Biochemist: The target is a bulb-type lectin domain-containing protein from Pilimelia terevasa: MPKGNTLNAGDSIHAVLVGDRDAHFELKMQSDGNLVFRSYLNNGQNYVCWSIGAKGSGARAVYQNDGNFVVYVGNAAKWASDTAGKGGNSVSIDYSDTWYPGTDLWVGDTRINRGCRVP

The starting design is an antibody Fv: VH: QVQLVQSGGEVKKPGASVKVSCKASGYTSAYDKTSWVRQAPGQGLEWMGWIRPYSGLTKYAQKVQGRVSMTIDTHTSTANMELRSLRSDDTAVYYCAKWLNYYDGDGKDTNELVWGQGTTVTVSS VL: DVVMTQSPLSLPVTLGQPASISCRSSQSLVDNYGDIYLSWFQQRPGQSPRRLIYKNSKRDSGVPDRFSGSGSGTDFTLKISRVEAEDVGVYYCMQDLTRVHTFGGGTKVEIK

A model of the two together, with the target as the first chain:
């Protein structure tokens, strides 16, 4: 997700990474205002790897041109990644630097969550 | 044991391009990164970028952004780094390096780093 | 980019004596889980670099225990408890907390 883009309530970023598992990974702006990073198995099981907690109905996550990733309810900032000026140009999901199959969540060049994996 | 074998040294004119190859003689996983590091004569190490196999995801150093392309052929386990629009200050030894991540089953996260032998690129008029 | 600053640039040492090399980062190298993304490399004359230390304090396989890393936040030290002749070379710190990796300028260790 490039700078200047928004995850509205219900929107998500997905990653399907090559490996010996048919798993996928999701960062979702939920309708309750929780921003949630999950892993999924093909059988429908999912695992919450990281979240900010519910922040209120109608929240949106904005990747700002200053490099900060911010969850707003109305005009009120409810959570921020604190990544302004820290480099990079996308919010993304990439392979973890560990042996086990899993992913990390990145805001630009800053790691937000490490080692999201299917059990 | 993984070994990285690089292509031979090259002499180039300014404005040309160079492609350095790096072949892994062992295990490759989607979790590895192939990194490229260069060292000008008498100078320190300079990180150029990395590439993930399979996904093809890359990150390049700002100094070479726009002039560098990194690729990997996962069938041959061969990484390639191409540097275009060569200048005299691109004269360096170019190294590939590979992070080998594995978990030994005892709850330990093991991280190993293997280097190629280096490839000398000389840019002179 | 995270700037890595090493000191000294050159370190003449006496065999059998301790040596210390400093590295300072322009931002904290600690992640949300408390891990420190600082590595130390050795490059012997005419050789490829070799990693000695990762995560600030963990020795790579085969690295002698006379090498140790310490520090916190932005200030890091590599120590050699008893310098041996084979320890001659250039030592680099490096950060990989961010997607862009950066090396320090290097410290040349020489026997005086």
């Amino acid at each position: 997700m490039p700078k200047g883009n928004t995850l509205n309530a219900g929107d998500s970023i997905h990653a399907v990474l090559v490996g010996d598992r048919d798993a996928h990974f999701e960062l979702k702006m939920q309708s309750d205002g929780n921003l949630v990073f999950r892993s999924y198995l093909n059988n429908g099981q999912n695992y919450v790897c990281w979240s900010i907690g519910a922040k209120g109905s109608g929240a949106r996550a904005v990747y700002q041109n200053d490099g900060n990733f911010v969850v707003y309810v109305g005009n009120a900032a409810k959570w921020a990644s604190d990544t302004a000026g820290k480099g990079g140009n996308s919010v993304s999901i990439d392979y973890s630097d560990t042996w086990y199959p899993g992913t990390d969540l990145w805001v630009g060049d800053t790691r937000i969550n490490r080692g999201c994996r299917v059990p | 044991q993984v070994q990285l074998v690089q292509s031979g040294g090259e002499v180039k004119k300014p404005g040309a391009s160079v492609k350095v190859s790096c072949k892994a003689s062992g295990y490759t996983s989607a979790y590895d990164k192939t990194s490229w590091v260069r060292q000008a004569p008498g100078q320190g190490l300079e990180w150029m970028g990395w590439i993930r196999p399979y996904s093809g995801l890359t990150k390049y150093a700002q100094k070479v952004q726009g002039r560098v392309s990194m690729t990997i052929d996962t069938h041959t386990s061969t990484a390639n780094m191409e540097l275009r629009s060569l200048r005299s200050d691109d004269t360096a030894v170019y190294y590939c390096a590979k992070w080998l991540n594995y978990y030994d089953g005892d709850g330990k996260d093991t991280n190993e780093l293997v280097w190629g032998q280096g490839t000398t690129v000389t840019v002179s008029s | 980019d995270v700037v890595m600053t090493q000191s000294p640039l050159s370190l003449p040492v006496t065999l059998g004596q301790p040596a210390s090399i400093s590295c300072r980062s322009s931002q904290s190298l600690v992640d949300n889980y408390g891990d420190i993304y600082l590595s130390w490399f050795q490059q012997r004359p005419g050789q490829s670099p070799r990693r000695l230390i990762y995560k600030n304090s963990k020795r790579d396989s085969g690295v002698p225990d006379r090498f140790s890393g310490s520090g916190s936040g932005t200030d890091f030290t590599l120590k050699i408890s008893r310098v041996e002749a084979e320890d001659v070379g250039v030592y680099y710190c490096m950060q990989d907390l961010t997607r862009v990796h950066t090396f320090g300028g290097g410290t040349k260790v020489e026997i005086k």

How does it sit?

Structural biologist: The structures and binding effects here are model predictions, so experiments might show something different. Numbering runs sequentially along each chain; HC and LC mark the antibody's heavy and light chains, and unprefixed residues are the target's.

The heavy chain covers the stretch from D94 to G102. HC A30 and HC Y31 lie against Y95, while HC K33 pairs with D97 and HC R52 with D94 and D97. The light chain meets D109 through R114, with LC R99 also reaching S92, D94 and W106.

Biochemist: What does HC L57I + HC Y102V + LC T98A do?

Structural biologist: HC L57 rests on D94, HC Y102 grazes W99, and LC T98 lies against D109. This mutant is predicted to bind far worse. It cannot be placed reliably, so contacts don't explain the loss, and the starting design stays.

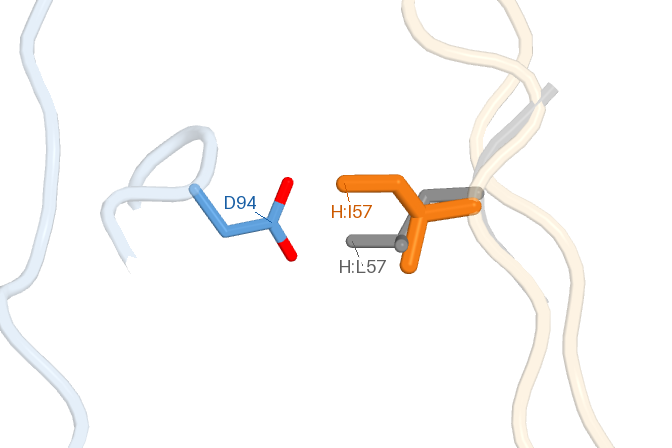
HC L57I is overlaid on the earlier pose near D94, with the old side chain gray, the new one orange and target residues blue. The close-ups each come from a single predicted structure, whose polar contacts are dashed; the text counts only contacts that most of the models share.

Biochemist: What about LC D96Y?

Structural biologist: LC D96, in the third light-chain loop, has no stable target contact. The mutation is expected to enhance affinity greatly, giving the best design so far. The tyrosine makes no stable contact either, and LC Y37 stops leaning on R111, so contacts don't explain the gain. Removing a negative charge may help against this acidic patch, or the ring may support the loop.

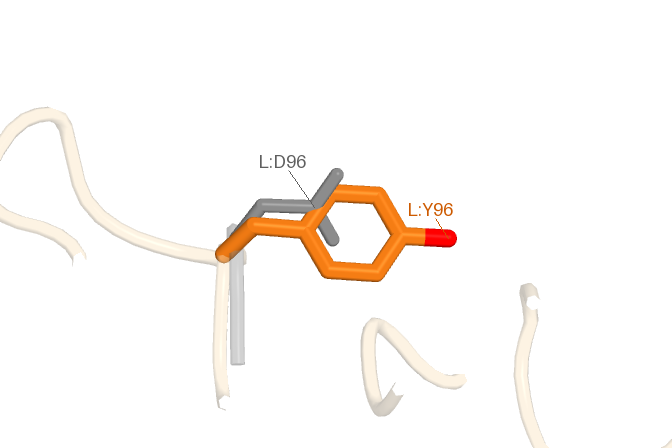
LC D96Y is shown, with no target residue near enough to draw.

Biochemist: Building on that, what happens with HC A30I + LC N32K?

Structural biologist: HC A30 sits against Y95, and LC N32 now only brushes I112. The pair is predicted to bind worse and is dropped. HC I30 meets V18 instead of Y95, while LC K32 skims W50, I112 and N113. Isoleucine may be too bulky here, though this mutant alone cannot separate the two mutations.

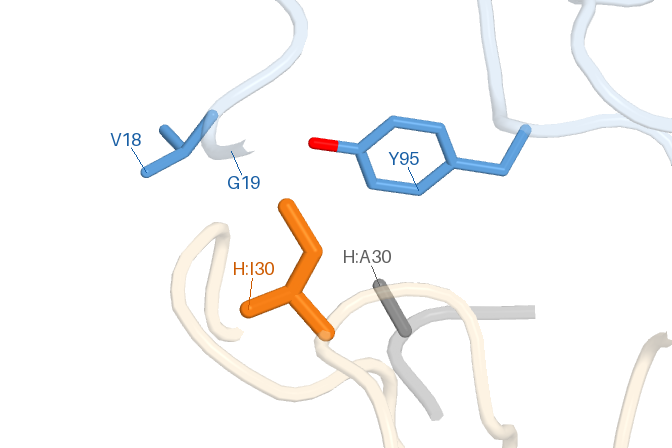
HC A30I is shown with V18, G19 and Y95.

Biochemist: And HC R52Y + LC D31E + LC N32T?

Structural biologist: HC R52 forms salt bridges with D94 and D97 and hydrogen-bonds to the Y95 backbone. LC D31 pairs with R114, and LC N32 brushes I112. Together the mutations are expected to reduce affinity sharply, and no dependable pose emerges. Losing a positive charge between two aspartates is a plausible cause, but it isn't isolated.

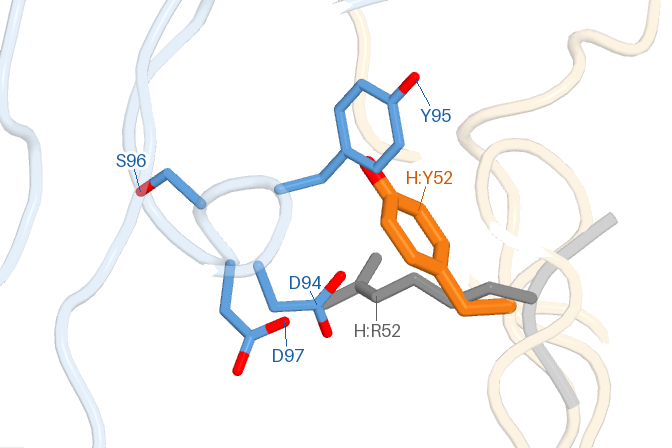
HC R52Y is overlaid on the earlier pose beside D94, Y95, S96 and D97.

Biochemist: How does HC Y31F + HC D106Y fare?

Structural biologist: HC Y31 nestles against Y95 and Y100 and hydrogen-bonds to the G102 backbone; HC D106 grazes W99. The mutant is predicted to bind much worse. HC F31 keeps the aromatic contacts but loses the hydrogen bond, and HC Y106 finds no lasting partner. The hydroxyl of HC Y31 may therefore matter, although either mutation could be responsible.

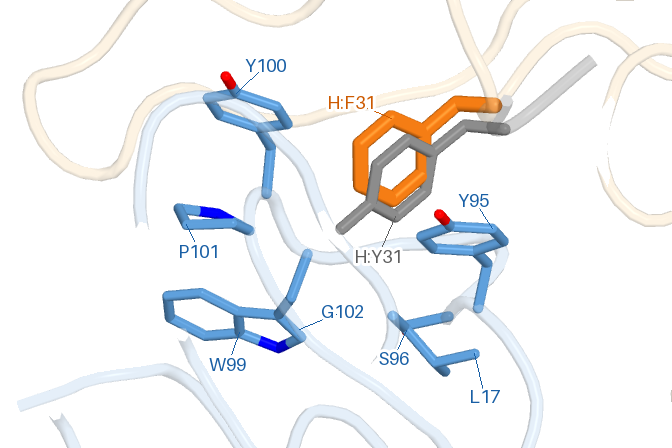
HC Y31F is shown among target residues including Y95, Y100, P101 and G102.

Biochemist: What does LC N32K do alone?

Structural biologist: LC N32 has just that light touch on I112. Predicted affinity is essentially unchanged, so the mutation isn't kept. The lysine gains a hydrogen bond to the I112 backbone, apparently with little net benefit. This points to HC A30I as the likelier liability in the earlier pair.

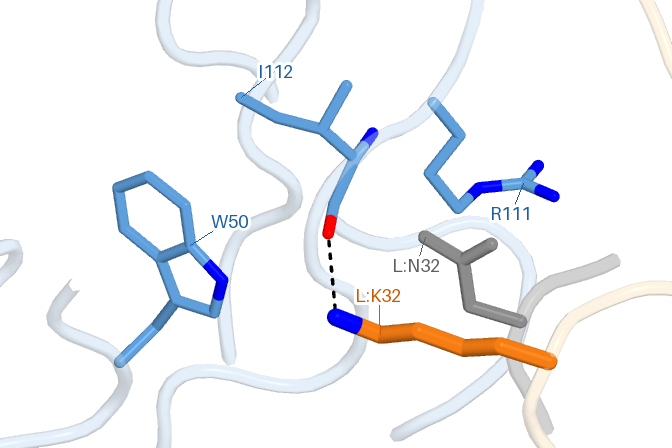
LC N32K is shown with W50, R111 and I112.

Biochemist: And HC A30T?

Structural biologist: It replaces the methyl group lying against Y95, and is expected to reduce affinity greatly. Threonine hydrogen-bonds to the V18 backbone instead, and new contacts appear elsewhere without rescuing it. Threonine and isoleucine both branch close to the backbone, so this position probably suits something smaller.

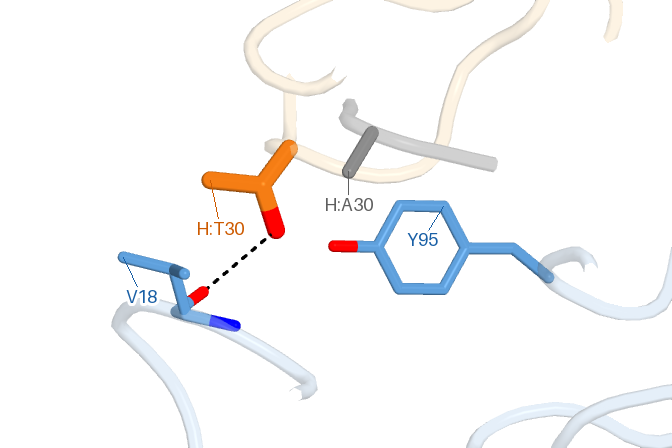
HC A30T is shown with V18 and Y95.

Biochemist: What about HC Y31E + LC Y37I + LC R99S?

Structural biologist: HC Y31 contacts Y95, Y100 and G102, and LC Y37 hydrogen-bonds to R114. LC R99 bonds to S92, pairs with D94, and lies along W106 and D109. This mutant is predicted to bind far worse, with no trustworthy pose. Stripping large contacting side chains from both chains probably removes too much support.

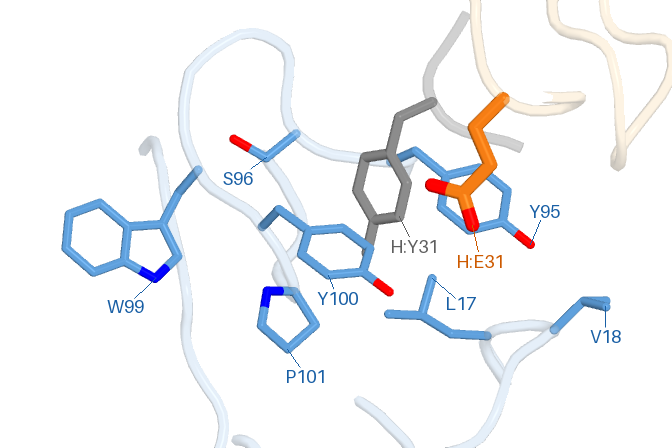
HC Y31E is overlaid on the earlier pose near residues including Y95, Y100 and P101.

Biochemist: What happens with LC R99L alone?

Structural biologist: Besides those contacts with S92, D94 and W106, LC R99 shares a backbone hydrogen bond with D109. A large reduction in affinity is expected, and the mutant cannot be positioned with confidence. Leucine offers hydrophobic surface but lacks arginine's reach, charge and side-chain hydrogen bonds, which this site appears to need.

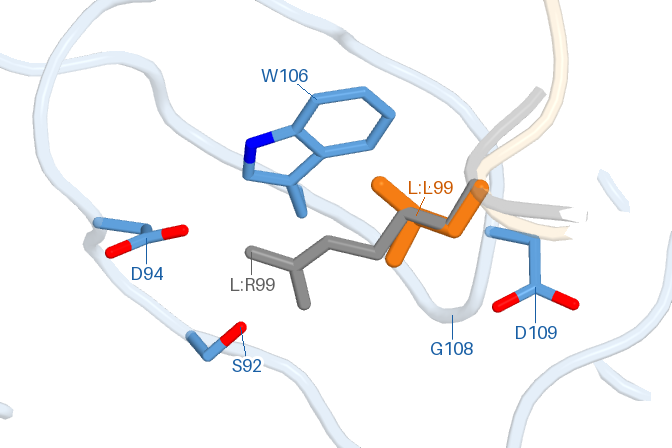
LC R99L is overlaid on the earlier pose with S92, D94, W106, G108 and D109.

Biochemist: And HC T110Y + LC N32K + LC Y33G?

Structural biologist: HC T110 has no stable contact, LC N32 brushes I112, and LC Y33 hydrogen-bonds to N113 and leans on R114. The combination is predicted to bind better and becomes the best design so far.

LC K32 now settles against W50, W79, S81 and I112, bonds to the A80 and I112 backbones, and forms a salt bridge with D82. That suits lysine, whose hydrocarbon stem can lie against rings while its tip reaches an acid. LC G33 and HC Y110 make only glancing contacts, and LC D31 and LC D35 lose their salt bridges to R114. Since the lysine alone is neutral, the neighboring glycine may give it room or flexibility, though HC Y110 could contribute too.

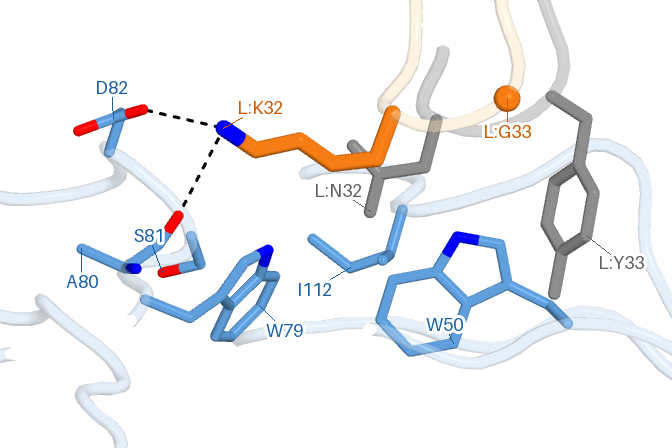
LC N32K + LC Y33G is shown with W50, W79, A80, S81, D82 and I112, with the old binder overlaid on the new pose.

Biochemist: From there, what does HC D109N + LC L97T do?

Structural biologist: HC D109 lies against T98 and W99, and LC L97 shares a backbone hydrogen bond with R111. The mutant is predicted to bind far worse. Without a reliable pose, the cause is unclear. Threonine could make the same backbone bond, so altered loop shape or the lost charge are possibilities.

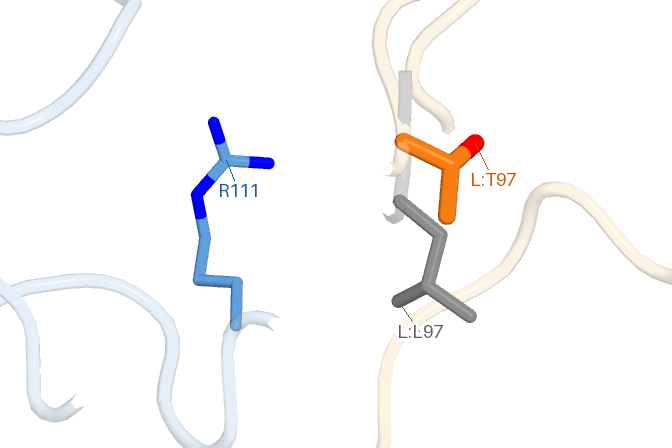
LC L97T is shown with R111.

Biochemist: How about HC A30I + LC K32S?

Structural biologist: HC A30 touches Y95, and LC K32 occupies the site around W50, W79 and D82. These mutations are expected to reduce affinity greatly. Serine only grazes I112, probably being too short to span the site. HC I30 keeps contact with Y95 this time, but HC Y31 loses its bond to G102, so both mutations may cost something.

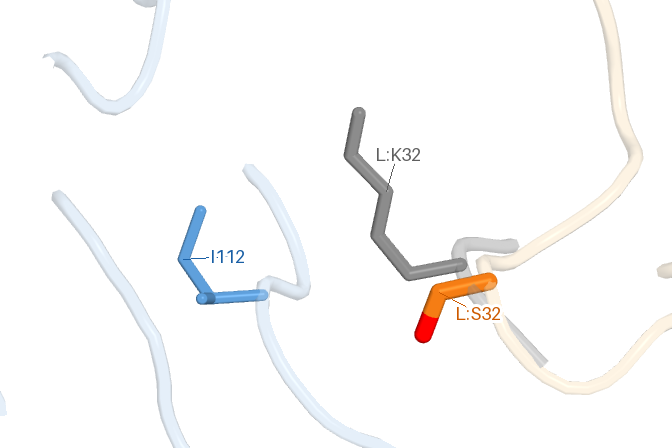
LC K32S is shown near I112, with the old binder overlaid on the new pose.

Biochemist: And HC Y31R + HC D109E + LC R99L?

Structural biologist: HC Y31 contacts Y95, Y100, P101 and G102, HC D109 meets T98 and W99, and LC R99 holds its network around D94. Much worse binding is predicted, with no dependable placement. LC R99L is damaging alone and may be enough, so this says little about the other two.

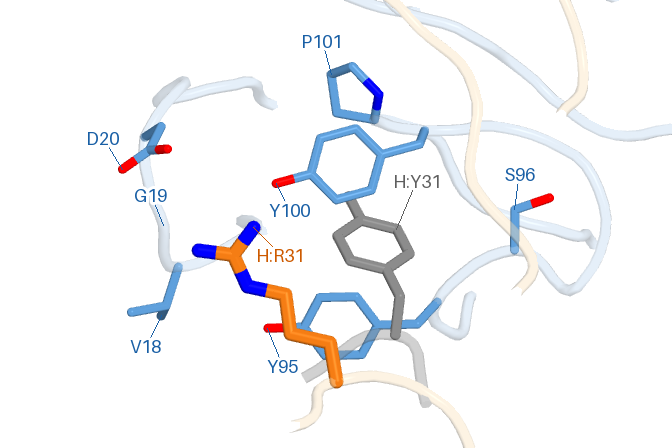
HC Y31R is overlaid on the earlier pose near residues including D20, Y95, Y100 and P101.

Biochemist: What about HC R52N + HC G107D?

Structural biologist: HC R52 engages D94, Y95 and D97, while HC G107 skims W99 and R117. This pair is expected to reduce affinity. HC D107 gains a salt bridge to R117, but HC N52 has no lasting contact, and HC Y31 lets go of P101 and G102. The new ion pair probably cannot repay the loss of the arginine's network.

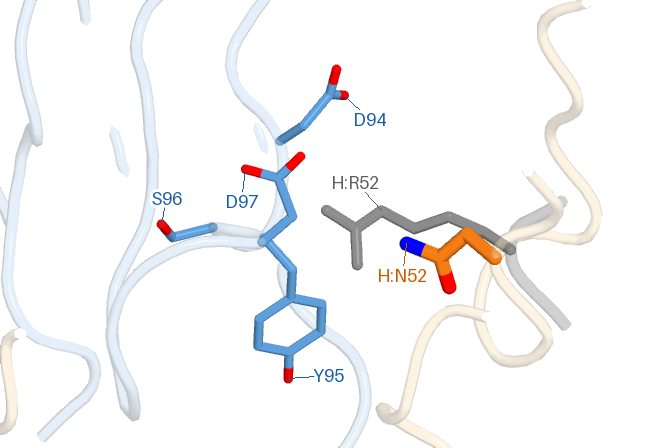
HC R52N is shown with D94, Y95, S96 and D97.

Biochemist: How does HC S29Y + LC D31W + LC R99L fare?

Structural biologist: HC S29 grazes Y100, and LC D31 touches I112 and N113 and bonds to the R114 backbone. LC R99 still engages S92, D94, W106 and D109. The mutant is predicted to bind far worse and has no reliable pose. Losing the arginine again could explain that, masking whatever the new rings do.

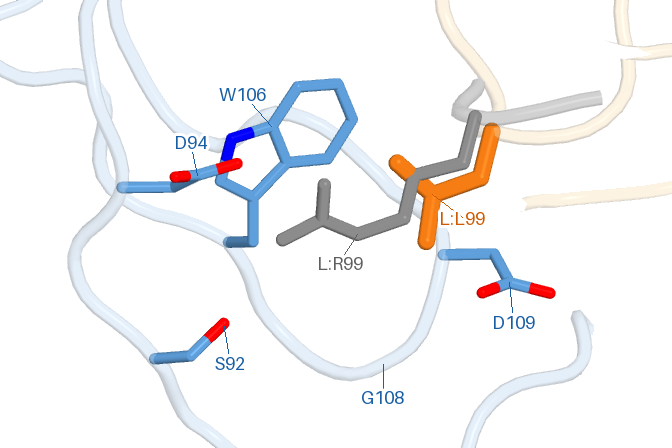
LC R99L is superimposed on the earlier pose beside S92, D94, W106, G108 and D109.

Biochemist: And HC G107N + HC K108E?

Structural biologist: Both original residues lightly touch W99 and R117, and HC K108 also brushes T98. The pair is expected to enhance affinity and is carried forward. HC N107 rests against R117, while HC E108 only grazes W99. Elsewhere, HC W99 meets D97, and HC D109 and LC D35 form salt bridges with R114. A more negative loop plausibly suits these target arginines, though neither mutation can be credited alone.

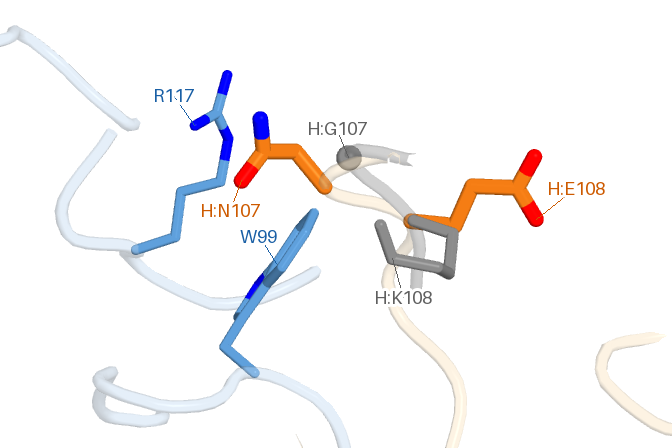
HC G107N + HC K108E is shown with W99 and R117.

Biochemist: What does HC N111F + LC K55L do?

Structural biologist: HC N111 hydrogen-bonds to the D97 backbone and touches T98, while LC K55 sits near the similarly charged R114. This mutant is predicted to bind worse and isn't kept. LC L55 lies against R114 without that repulsion, but HC F111 retains only the T98 contact. HC A30 also leaves Y95, and HC Y31 loses L17 and G102. Those losses may outweigh any electrostatic relief.

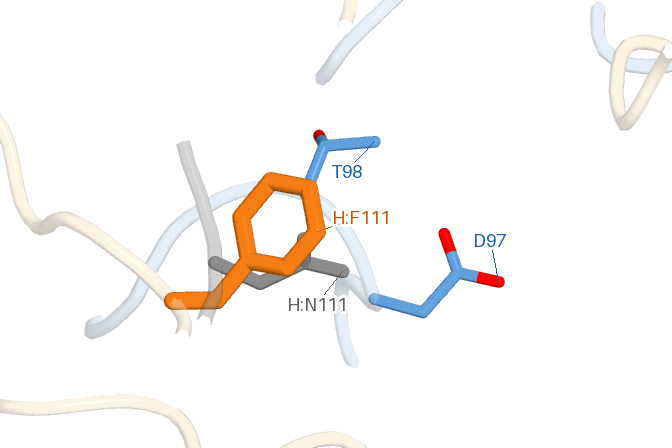
HC N111F is shown with D97 and T98.

Biochemist: Which design is best overall?

Structural biologist: The one carrying HC G107N + HC K108E + HC T110Y + LC N32K + LC Y33G + LC D96Y. It is predicted to bind far better than the start, with a confidently modelled interface. Its sequence is: VH: QVQLVQSGGEVKKPGASVKVSCKASGYTSAYDKTSWVRQAPGQGLEWMGWIRPYSGLTKYAQKVQGRVSMTIDTHTSTANMELRSLRSDDTAVYYCAKWLNYYDGDNEDYNELVWGQGTTVTVSS VL: DVVMTQSPLSLPVTLGQPASISCRSSQSLVDKGGDIYLSWFQQRPGQSPRRLIYKNSKRDSGVPDRFSGSGSGTDFTLKISRVEAEDVGVYYCMQYLTRVHTFGGGTKVEIK

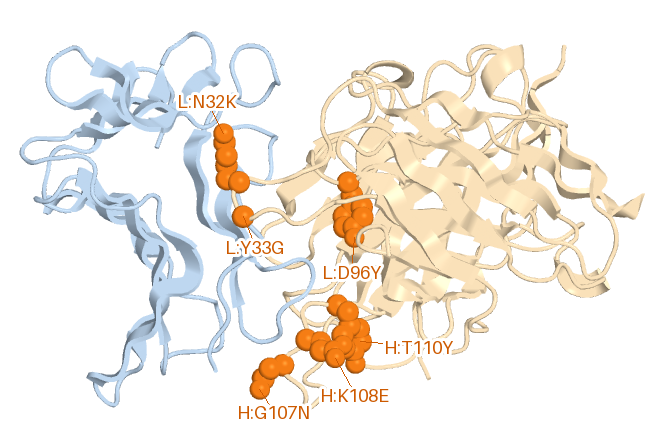
The whole final complex shows the target in pale blue and the binder in pale orange, with side chains that differ from the start as orange spheres.

Biochemist: So what does this target want from a binder?

Structural biologist: The predictions favor positive side chains facing D94, D97 and D109, most clearly arginine at LC 99 and probably at HC 52. Beside Y95 they favor a small alanine at HC 30 and tyrosine at HC 31, whose bond to G102 disappears in several poorer mutants. They also favor tyrosine over aspartate at LC 96, for reasons the contacts leave open.

From combined mutations, they favor lysine at LC 32, next to glycine, reaching W50, W79 and D82, and a polar, acidic third heavy-chain loop facing R114 and R117. They argue against branched residues at HC 30, shortening LC K32, and trading either key arginine for a neutral side chain.